Gripping an exposed greasy patch with a small helical binder

How does a small protein get hold of a few oily side chains on another protein's surface? It has to cover them closely enough to exclude water, while leaving nearby polar groups either wet or paired. That is the problem posed by this site on a lipocalin-like domain-containing protein from Steroidobacteraceae. Every structure and binding effect described here is computed, and none comes from the bench.

The target sequence is: MLKRTFCIVLMGCIAALGAGADEVSGLSGTYKSVSERSNDIAQAIDKAVEKMNFIKRPIARGRLSRTNFAYKEIRIELGASEAVITYDTQAAIRMPLSGESIKWKRADGEVFDVSARLEGGKLIQTYKAEDGTRVNSFSKDANGTLLLNVEVSSEQLPQPVKYMLEYRPAS

The starting design, a 65-residue minibinder with three helices, is: SLSPEERQKLYEHRLELIRAPYESMKAEGSMNDEERAIFERLLKAAAEGDIDRFEEVLREAMAMP

Co-folded model of the target and the binder:
């Protein structure tokens, strides 16, 4: 009771949290790659494998290069309880926003646990397999630009692969 | 388990991936004795068409720290 005045001050902090919700609701849309403003994925892979031994490095680079590339188009559909993400012409990935995982099979047959959550104005999609994890973090900047931050990690990698891809809304 | 055709394609791909770093490290003079010995064993197995030995040497090399 005596701390009710301090609760009013804390309510100011709550107002700041509301701004994040507005940014998340604006993530729905269709977006096209802006390659000139995006990171060099090959360079990010090179940095991730640079400390591997001389035989592991070229093998890891080859594998990572096949699975890390800039999608030309991304479609995001956010509902009240579900996120749907479509990369290029691939089948849409439908994920509960509860964080519950779905089973997803990549084209090469590898199976992942895939989940999505909303956090701090970002849509975070996680692919988890036995030997590695990929995290796709989607956010918008003040100009309406979609930023996709990718992190790929594994116990077999000395450093994660990390890069940012920039996308702009399609008309 | 790989089919013989899948094993052959993987072998060819790995050999391609190994040849470039060998040539680069040799040209730069950045190859120590242990690395040179391993590359030479891999390339010798490849020249003899000995996929079993190639895979054995590769497994040993990948287990190194």

The site includes the target's loop residues Asn53 and Phe54 and its helical residues Ile55, Lys56, Pro58, Ile59 and Arg66. Target residues are always labelled as such below, and all others belong to the binder. Each trial alters the incumbent, the best design so far, and is judged against it.

Trial 1 swaps Leu17 to Phe and Glu35 to Trp, which presumably makes the binder far inferior to the incumbent at binding the target. Originally, Leu17 on helix 1 touches target Ile59, and Glu35 on helix 2 lies against target Phe54. The variant cannot be placed reliably, so its contacts are unknown, and neither swap can be singled out.

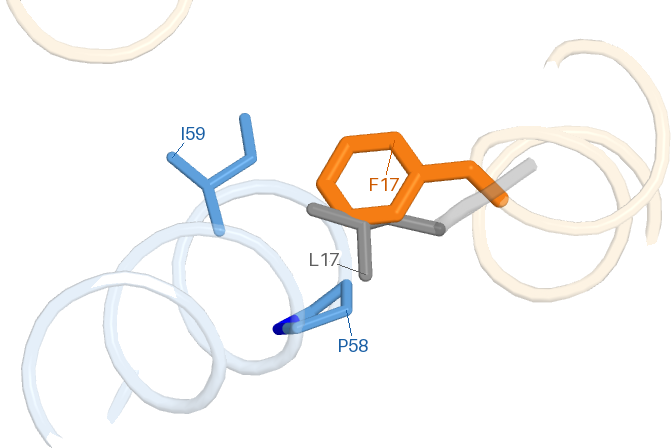
Leu17 to Phe, with the old side chain in gray, the new one in orange, and target Pro58 and Ile59 in blue. Throughout, dashed lines are the polar contacts of just the one model drawn; the text follows the consensus of the predictions, so the two can differ.

Trial 2 swaps Ala61 to Tyr, and the variant ranks far below the incumbent for predicted binding. Ala61, on helix 3, rests on target Ile55 and makes a backbone hydrogen bond to target Asn53. With tyrosine, no trustworthy complex emerges. A backbone that comes this close may leave no room for a large ring.

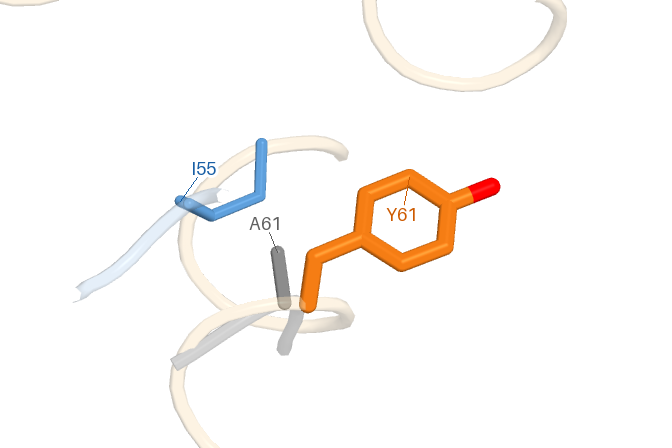
Ala61 to Tyr beside target Ile55.

In trial 3, with Leu17 to Ala, predicted affinity rises sharply. Alanine still reaches target Ile59, while Leu42 gains contact with target Ile55 and Met25 loses touch with target Phe54. These distant changes suggest that the shorter side chain lets the binder settle differently on the patch. Ala17 is carried forward in the new incumbent.

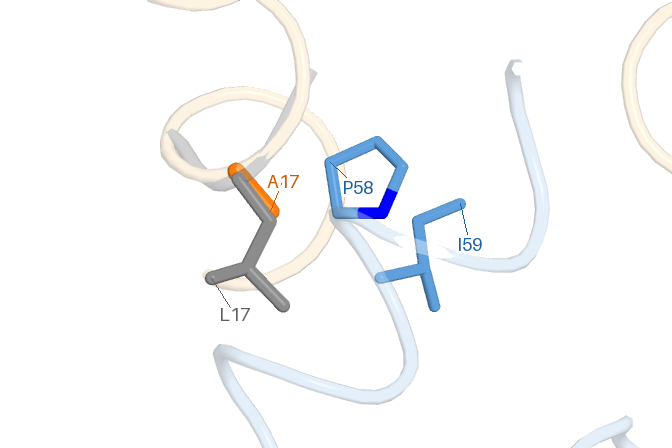
Leu17 to Ala near target Pro58 and Ile59, with the old binder laid onto the new pose.

Carrying Glu35 to Ile, the trial 4 design is probably a much weaker binder than the incumbent. Glutamate lies against target Phe54, but the isoleucine variant finds no dependable placement. A hydrophobic neighbor does not always call for a hydrophobic residue: glutamate may offer its methylene groups to the ring while keeping its tip in water, an arrangement that branched, nonpolar isoleucine cannot copy.

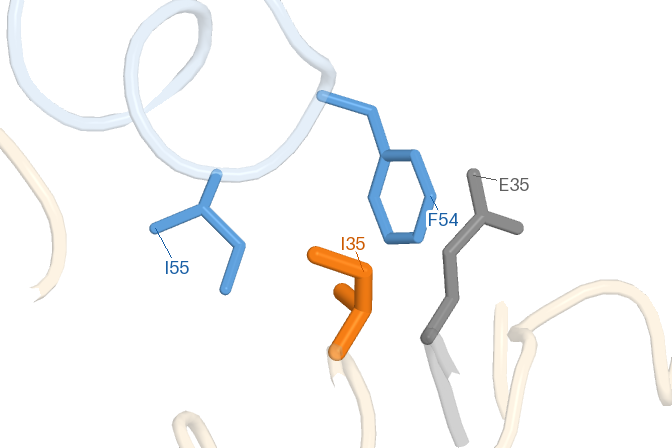
Glu35 to Ile beside target Phe54 and Ile55.

Trial 5 combines Ala17 to Phe with Glu35 to Leu, and binding is predicted to be far inferior to the incumbent's. The old residues touch target Ile59 and Phe54 respectively, and the new complex is too uncertain to read. Crowding at 17 and loss of a polar tip at 35 would each fit the earlier trials, but cannot be separated here.

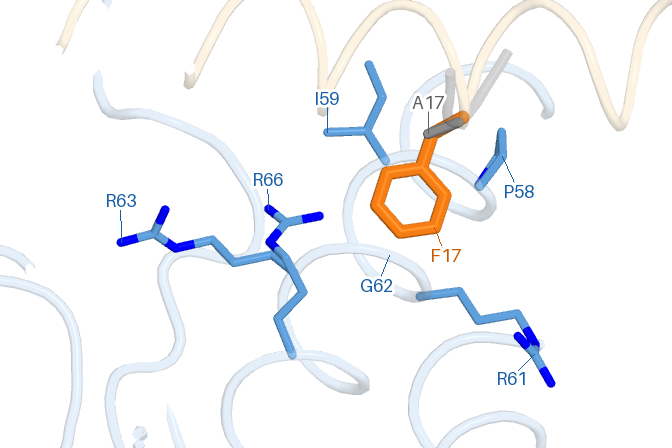
Ala17 to Phe, laid onto the earlier design's pose, among target residues including Pro58, Ile59, Gly62 and Arg66.

Trial 6 swaps Pro21 to Ser and Glu35 to Gln, and benchmarked against the incumbent, it ranks higher for predicted binding. Ser21 on helix 1 keeps proline's contact with target Pro58, and Gln35 stays on target Phe54. Ala17 shifts from target Ile59 to target Pro58, and Leu58 picks up target Ile55. Removing proline may relax the helix, while glutamine keeps glutamate's reach and polarity without its charge. Either could be responsible, and both pass into the new incumbent.

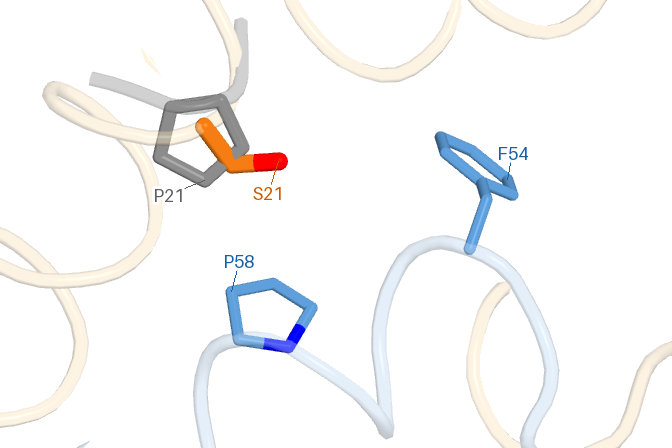
Pro21 to Ser near target Phe54 and Pro58.

In trial 7, with Leu42 to Tyr, computed affinity falls steeply. This helix 2 position still touches target Ile55, and Ile38 now does too, but Ile18 and Leu58 lose their hold on that residue. The longer, polar-tipped ring seems to disrupt the aliphatic cluster around it.

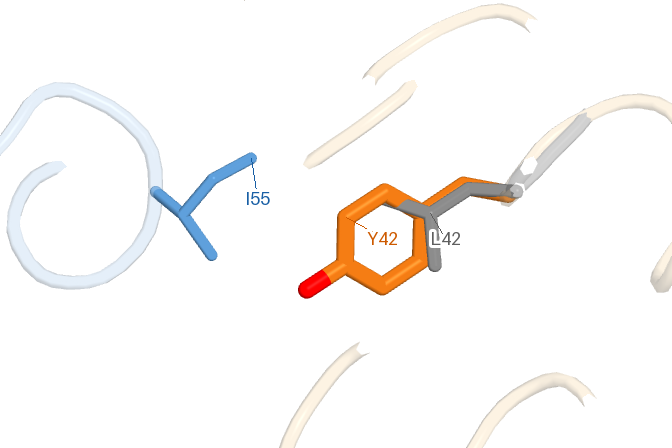
Leu42 to Tyr beside target Ile55.

Carrying His13 to Trp and Met62 to Trp, the trial 8 design is likely a weaker binder than the incumbent. On helix 1, Trp13 still lies against target Arg66 but lacks histidine's hydrogen bond to it. On helix 3, Trp62 meets target Lys56 and Ile59, as methionine does. The missing bond is a plausible cost, though bulk at 62 could also matter.

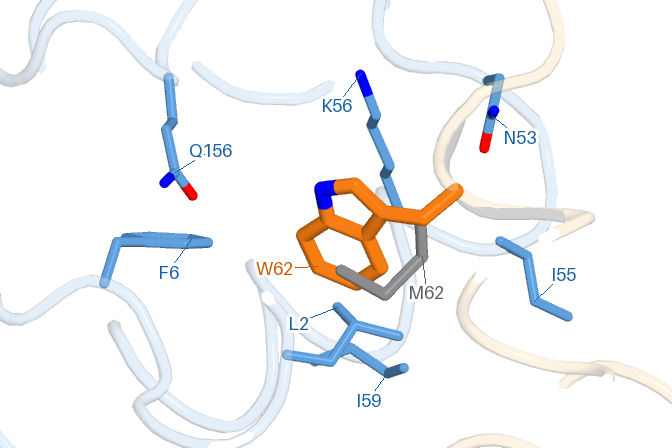
Met62 to Trp near target residues including Ile55, Lys56 and Ile59, with the old binder laid onto the new pose.

Trial 9 swaps Phe39 to Ile, which presumably leaves binding on par with the incumbent's. The smaller side chain on helix 2 keeps target Phe54 but no longer reaches target Ile55, while Met64, in the binder's tail, gains contact with target Phe54. A ring at 39 appears dispensable, but a tie does not displace the incumbent.

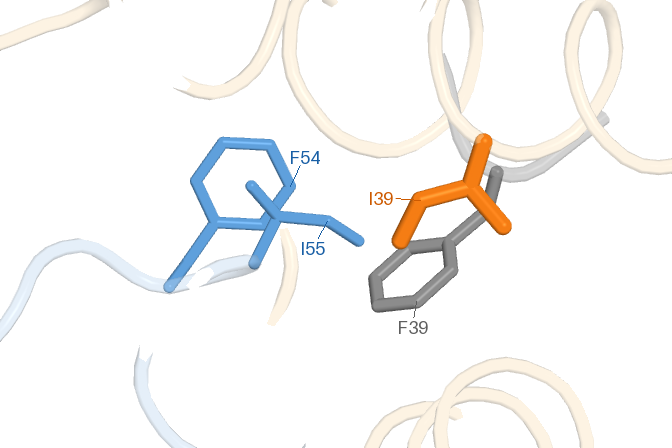
Phe39 to Ile beside target Phe54 and Ile55.

Trial 10 swaps Ala17 to Leu, and the variant ranks below the incumbent for modelled binding. Leucine keeps alanine's contact with target Pro58 and extends to target Gly62. Touching more is not necessarily fitting better: together with trial 3, this suggests that a larger residue here props the helices apart.

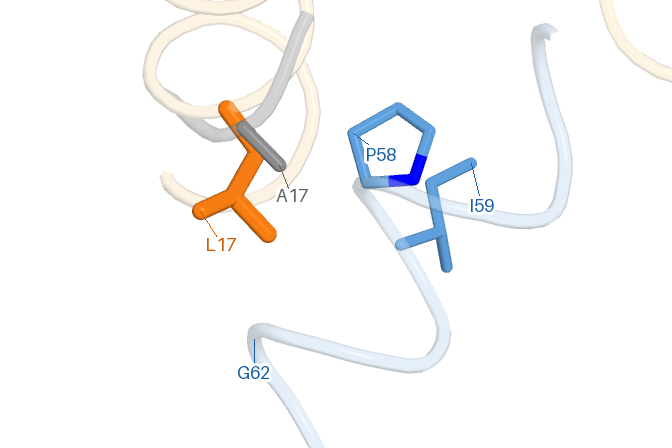
Ala17 to Leu near target Pro58, Ile59 and Gly62.

In trial 11, with Ile38 to Phe and Ala61 to Phe, expected affinity drops a long way. Position 38 on helix 2 stays against target Phe54. Phe61 spreads over target Asn53, Phe54 and Ile55 but loses the backbone hydrogen bond to that asparagine. Ile18, Leu42 and Leu58 all part from target Ile55, although Met64 gains a backbone hydrogen bond to target Lys56. A wedge at 61 would agree with trial 2, without ruling out a cost at 38.

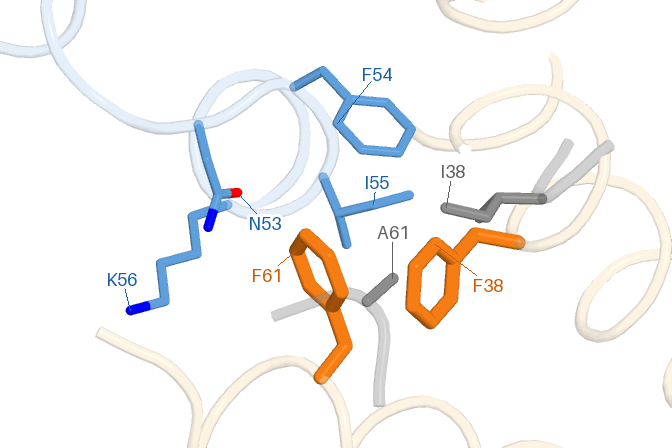
Ile38 to Phe and Ala61 to Phe with target Asn53, Phe54, Ile55 and Lys56.

Carrying Ile38 to Met, the trial 12 design probably binds about as well as the incumbent. Methionine takes over isoleucine's contact with target Phe54, and Met64 also meets that ring. A flexible hydrophobic chain apparently does the same job as a branched one, and Ile38 stays.

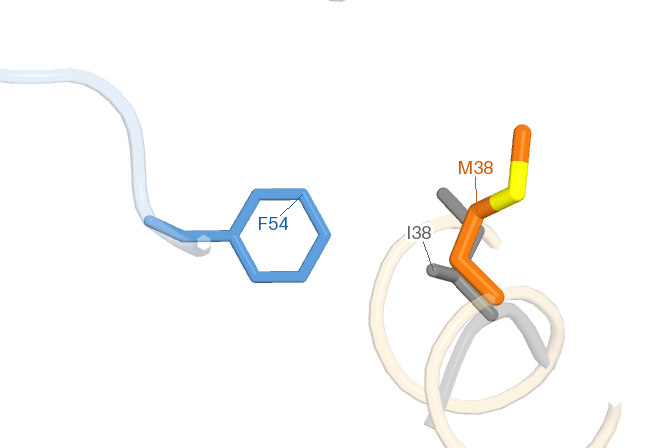
Ile38 to Met beside target Phe54.

Trial 13 swaps Phe39 to Tyr, and predicted binding is roughly level with the incumbent's. The ring still covers target Phe54 and Ile55, and Met64 again reaches target Phe54. The added hydroxyl seems to be accommodated without benefit, so the swap is not kept.

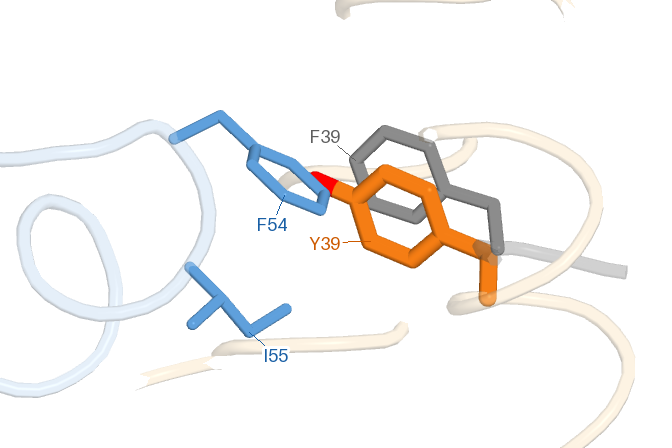
Phe39 to Tyr beside target Phe54 and Ile55.

Trial 14 swaps Met25 to Arg, and the variant ranks about equally with the incumbent for computed binding. This helix 1 position gives up target Phe54 and brings a positive charge near target Arg57. Meanwhile Ala17 gains target Ile59 and Met64 gains target Phe54. Those gains may offset the cost, or water may screen the repulsion. Met25 remains.

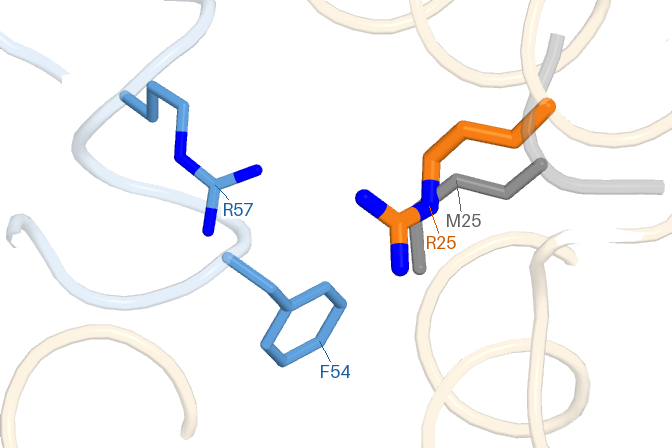
Met25 to Arg near target Phe54 and Arg57.

In trial 15, with Leu58 to Phe, predicted affinity falls heavily. Like leucine, the ring on helix 3 touches target Ile55 and Ile59. Ala17 adds target Ile59 and Met64 adds target Phe54, but His13 loses its hydrogen bond to target Arg66. The ring may nudge the binder out of register, though the contacts hardly explain so large a loss.

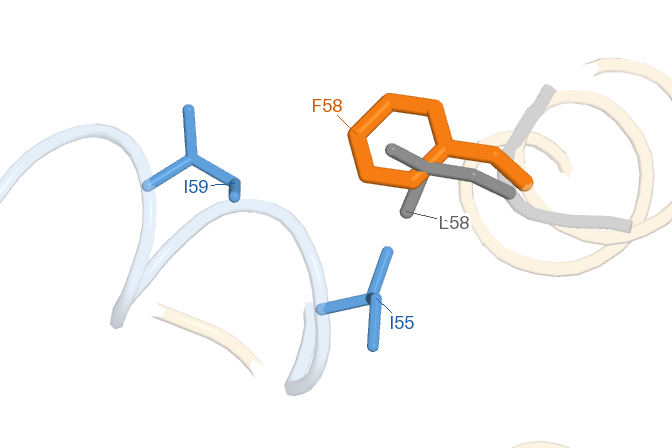
Leu58 to Phe beside target Ile55 and Ile59.

Carrying Ser21 to Tyr and Met25 to Phe, the trial 16 design is expected to bind more weakly than the incumbent. Tyr21 keeps target Pro58 and adds a hydrogen bond to target Arg57. Phe25 keeps target Phe54, which Met64 now touches as well. The contacts look richer and do not account for the decline.

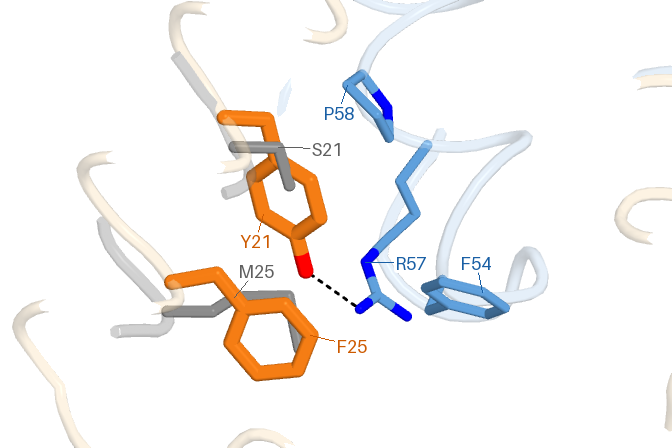
Ser21 to Tyr and Met25 to Phe with target Phe54, Arg57 and Pro58.

Trial 17 swaps Ala61 to Val, presumably making the binder inferior to the incumbent. Valine preserves the backbone hydrogen bond to target Asn53 and the contact with target Ile55, and Ala17 gains target Ile59. However, Ile18 and Leu58 lose target Ile55, and Met64 loses its own backbone hydrogen bond to target Asn53. Even two extra carbons appear to be too much for this spot.

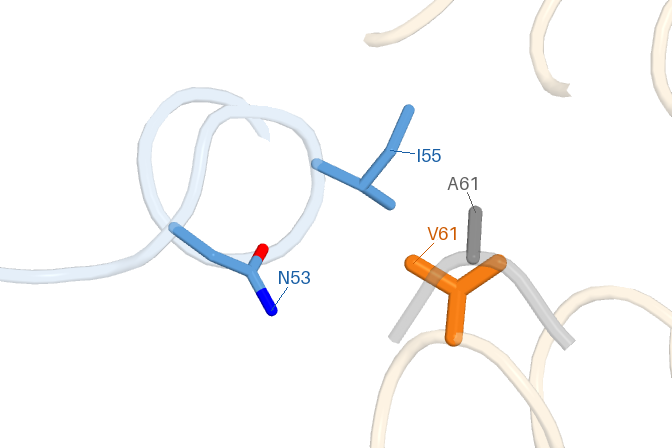
Ala61 to Val beside target Asn53 and Ile55.

Trial 18 pairs Arg14 to Leu with Ala61 to Leu, and it ranks far lower than the incumbent for predicted binding. Position 14 on helix 1 still touches target Ile59. Leu61 stays on target Ile55, which gains Ile38 but loses Leu42 and Leu58. The backbone hydrogen bonds from 61 and 64 to target Asn53 vanish, with Met64 bonding to target Lys56 instead. This resembles the other enlargements at 61, although the swap at 14 may contribute.

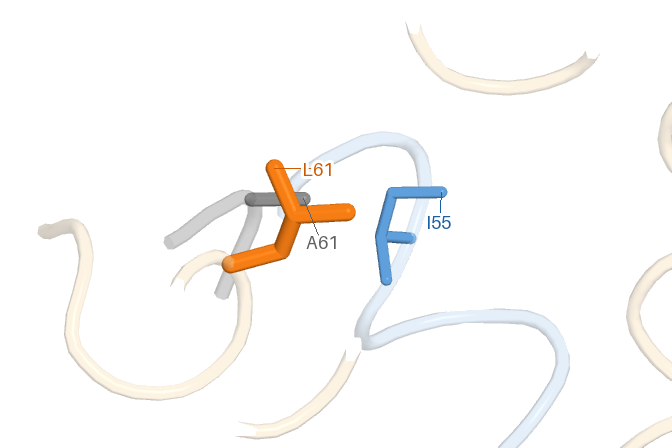
Ala61 to Leu beside target Ile55.

In trial 19, with Leu58 to Lys and Ala61 to Met, modelled affinity plunges. In the incumbent, Leu58 covers target Ile55 and Ile59, and Ala61 sits by target Asn53 and Ile55. The variant yields no convincing bound arrangement. Burying a charge and crowding a close approach are both plausible causes.

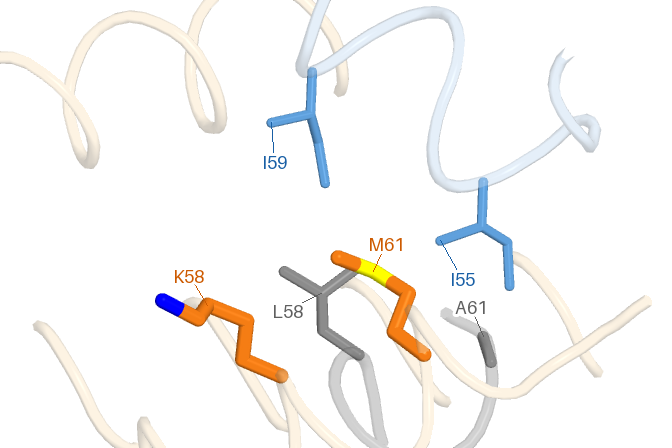
Leu58 to Lys and Ala61 to Met near target Ile55 and Ile59.

The best design overall is the one from trial 6, carrying Leu17 to Ala, Pro21 to Ser and Glu35 to Gln. It ranks far above the start for predicted binding, and its interface is modelled with confidence.

Its sequence is: SLSPEERQKLYEHRLEAIRASYESMKAEGSMNDEQRAIFERLLKAAAEGDIDRFEEVLREAMAMP

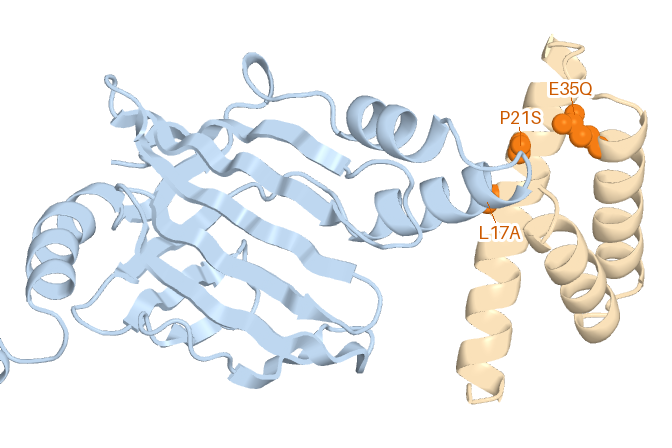
The whole final complex, with the target in pale blue, the binder in pale orange, and side chains that differ from the start as orange spheres.

For this target, the predictions favor a close-fitting aliphatic center. Ile18, Leu42 and Leu58 gather around target Ile55, while Arg14, Ile18, Leu58 and Met62 cover target Ile59. Alanine is preferred at 17, facing target Pro58, and at 61, which joins Met64 in making backbone hydrogen bonds to target Asn53. His13 supplies a hydrogen bond to target Arg66 that appears worth keeping.

Around target Phe54 the predictions are more forgiving, accepting Met or Arg at 25, Ile or Met at 38, and Phe, Tyr or Ile at 39. Position 35 seems to need a long polar side chain, with Gln35 and Ser21 favored as a pair. The changes to avoid are hydrophobic replacements at 35, aromatic rings at 42 or 58, and anything bulkier than alanine at 17 or 61.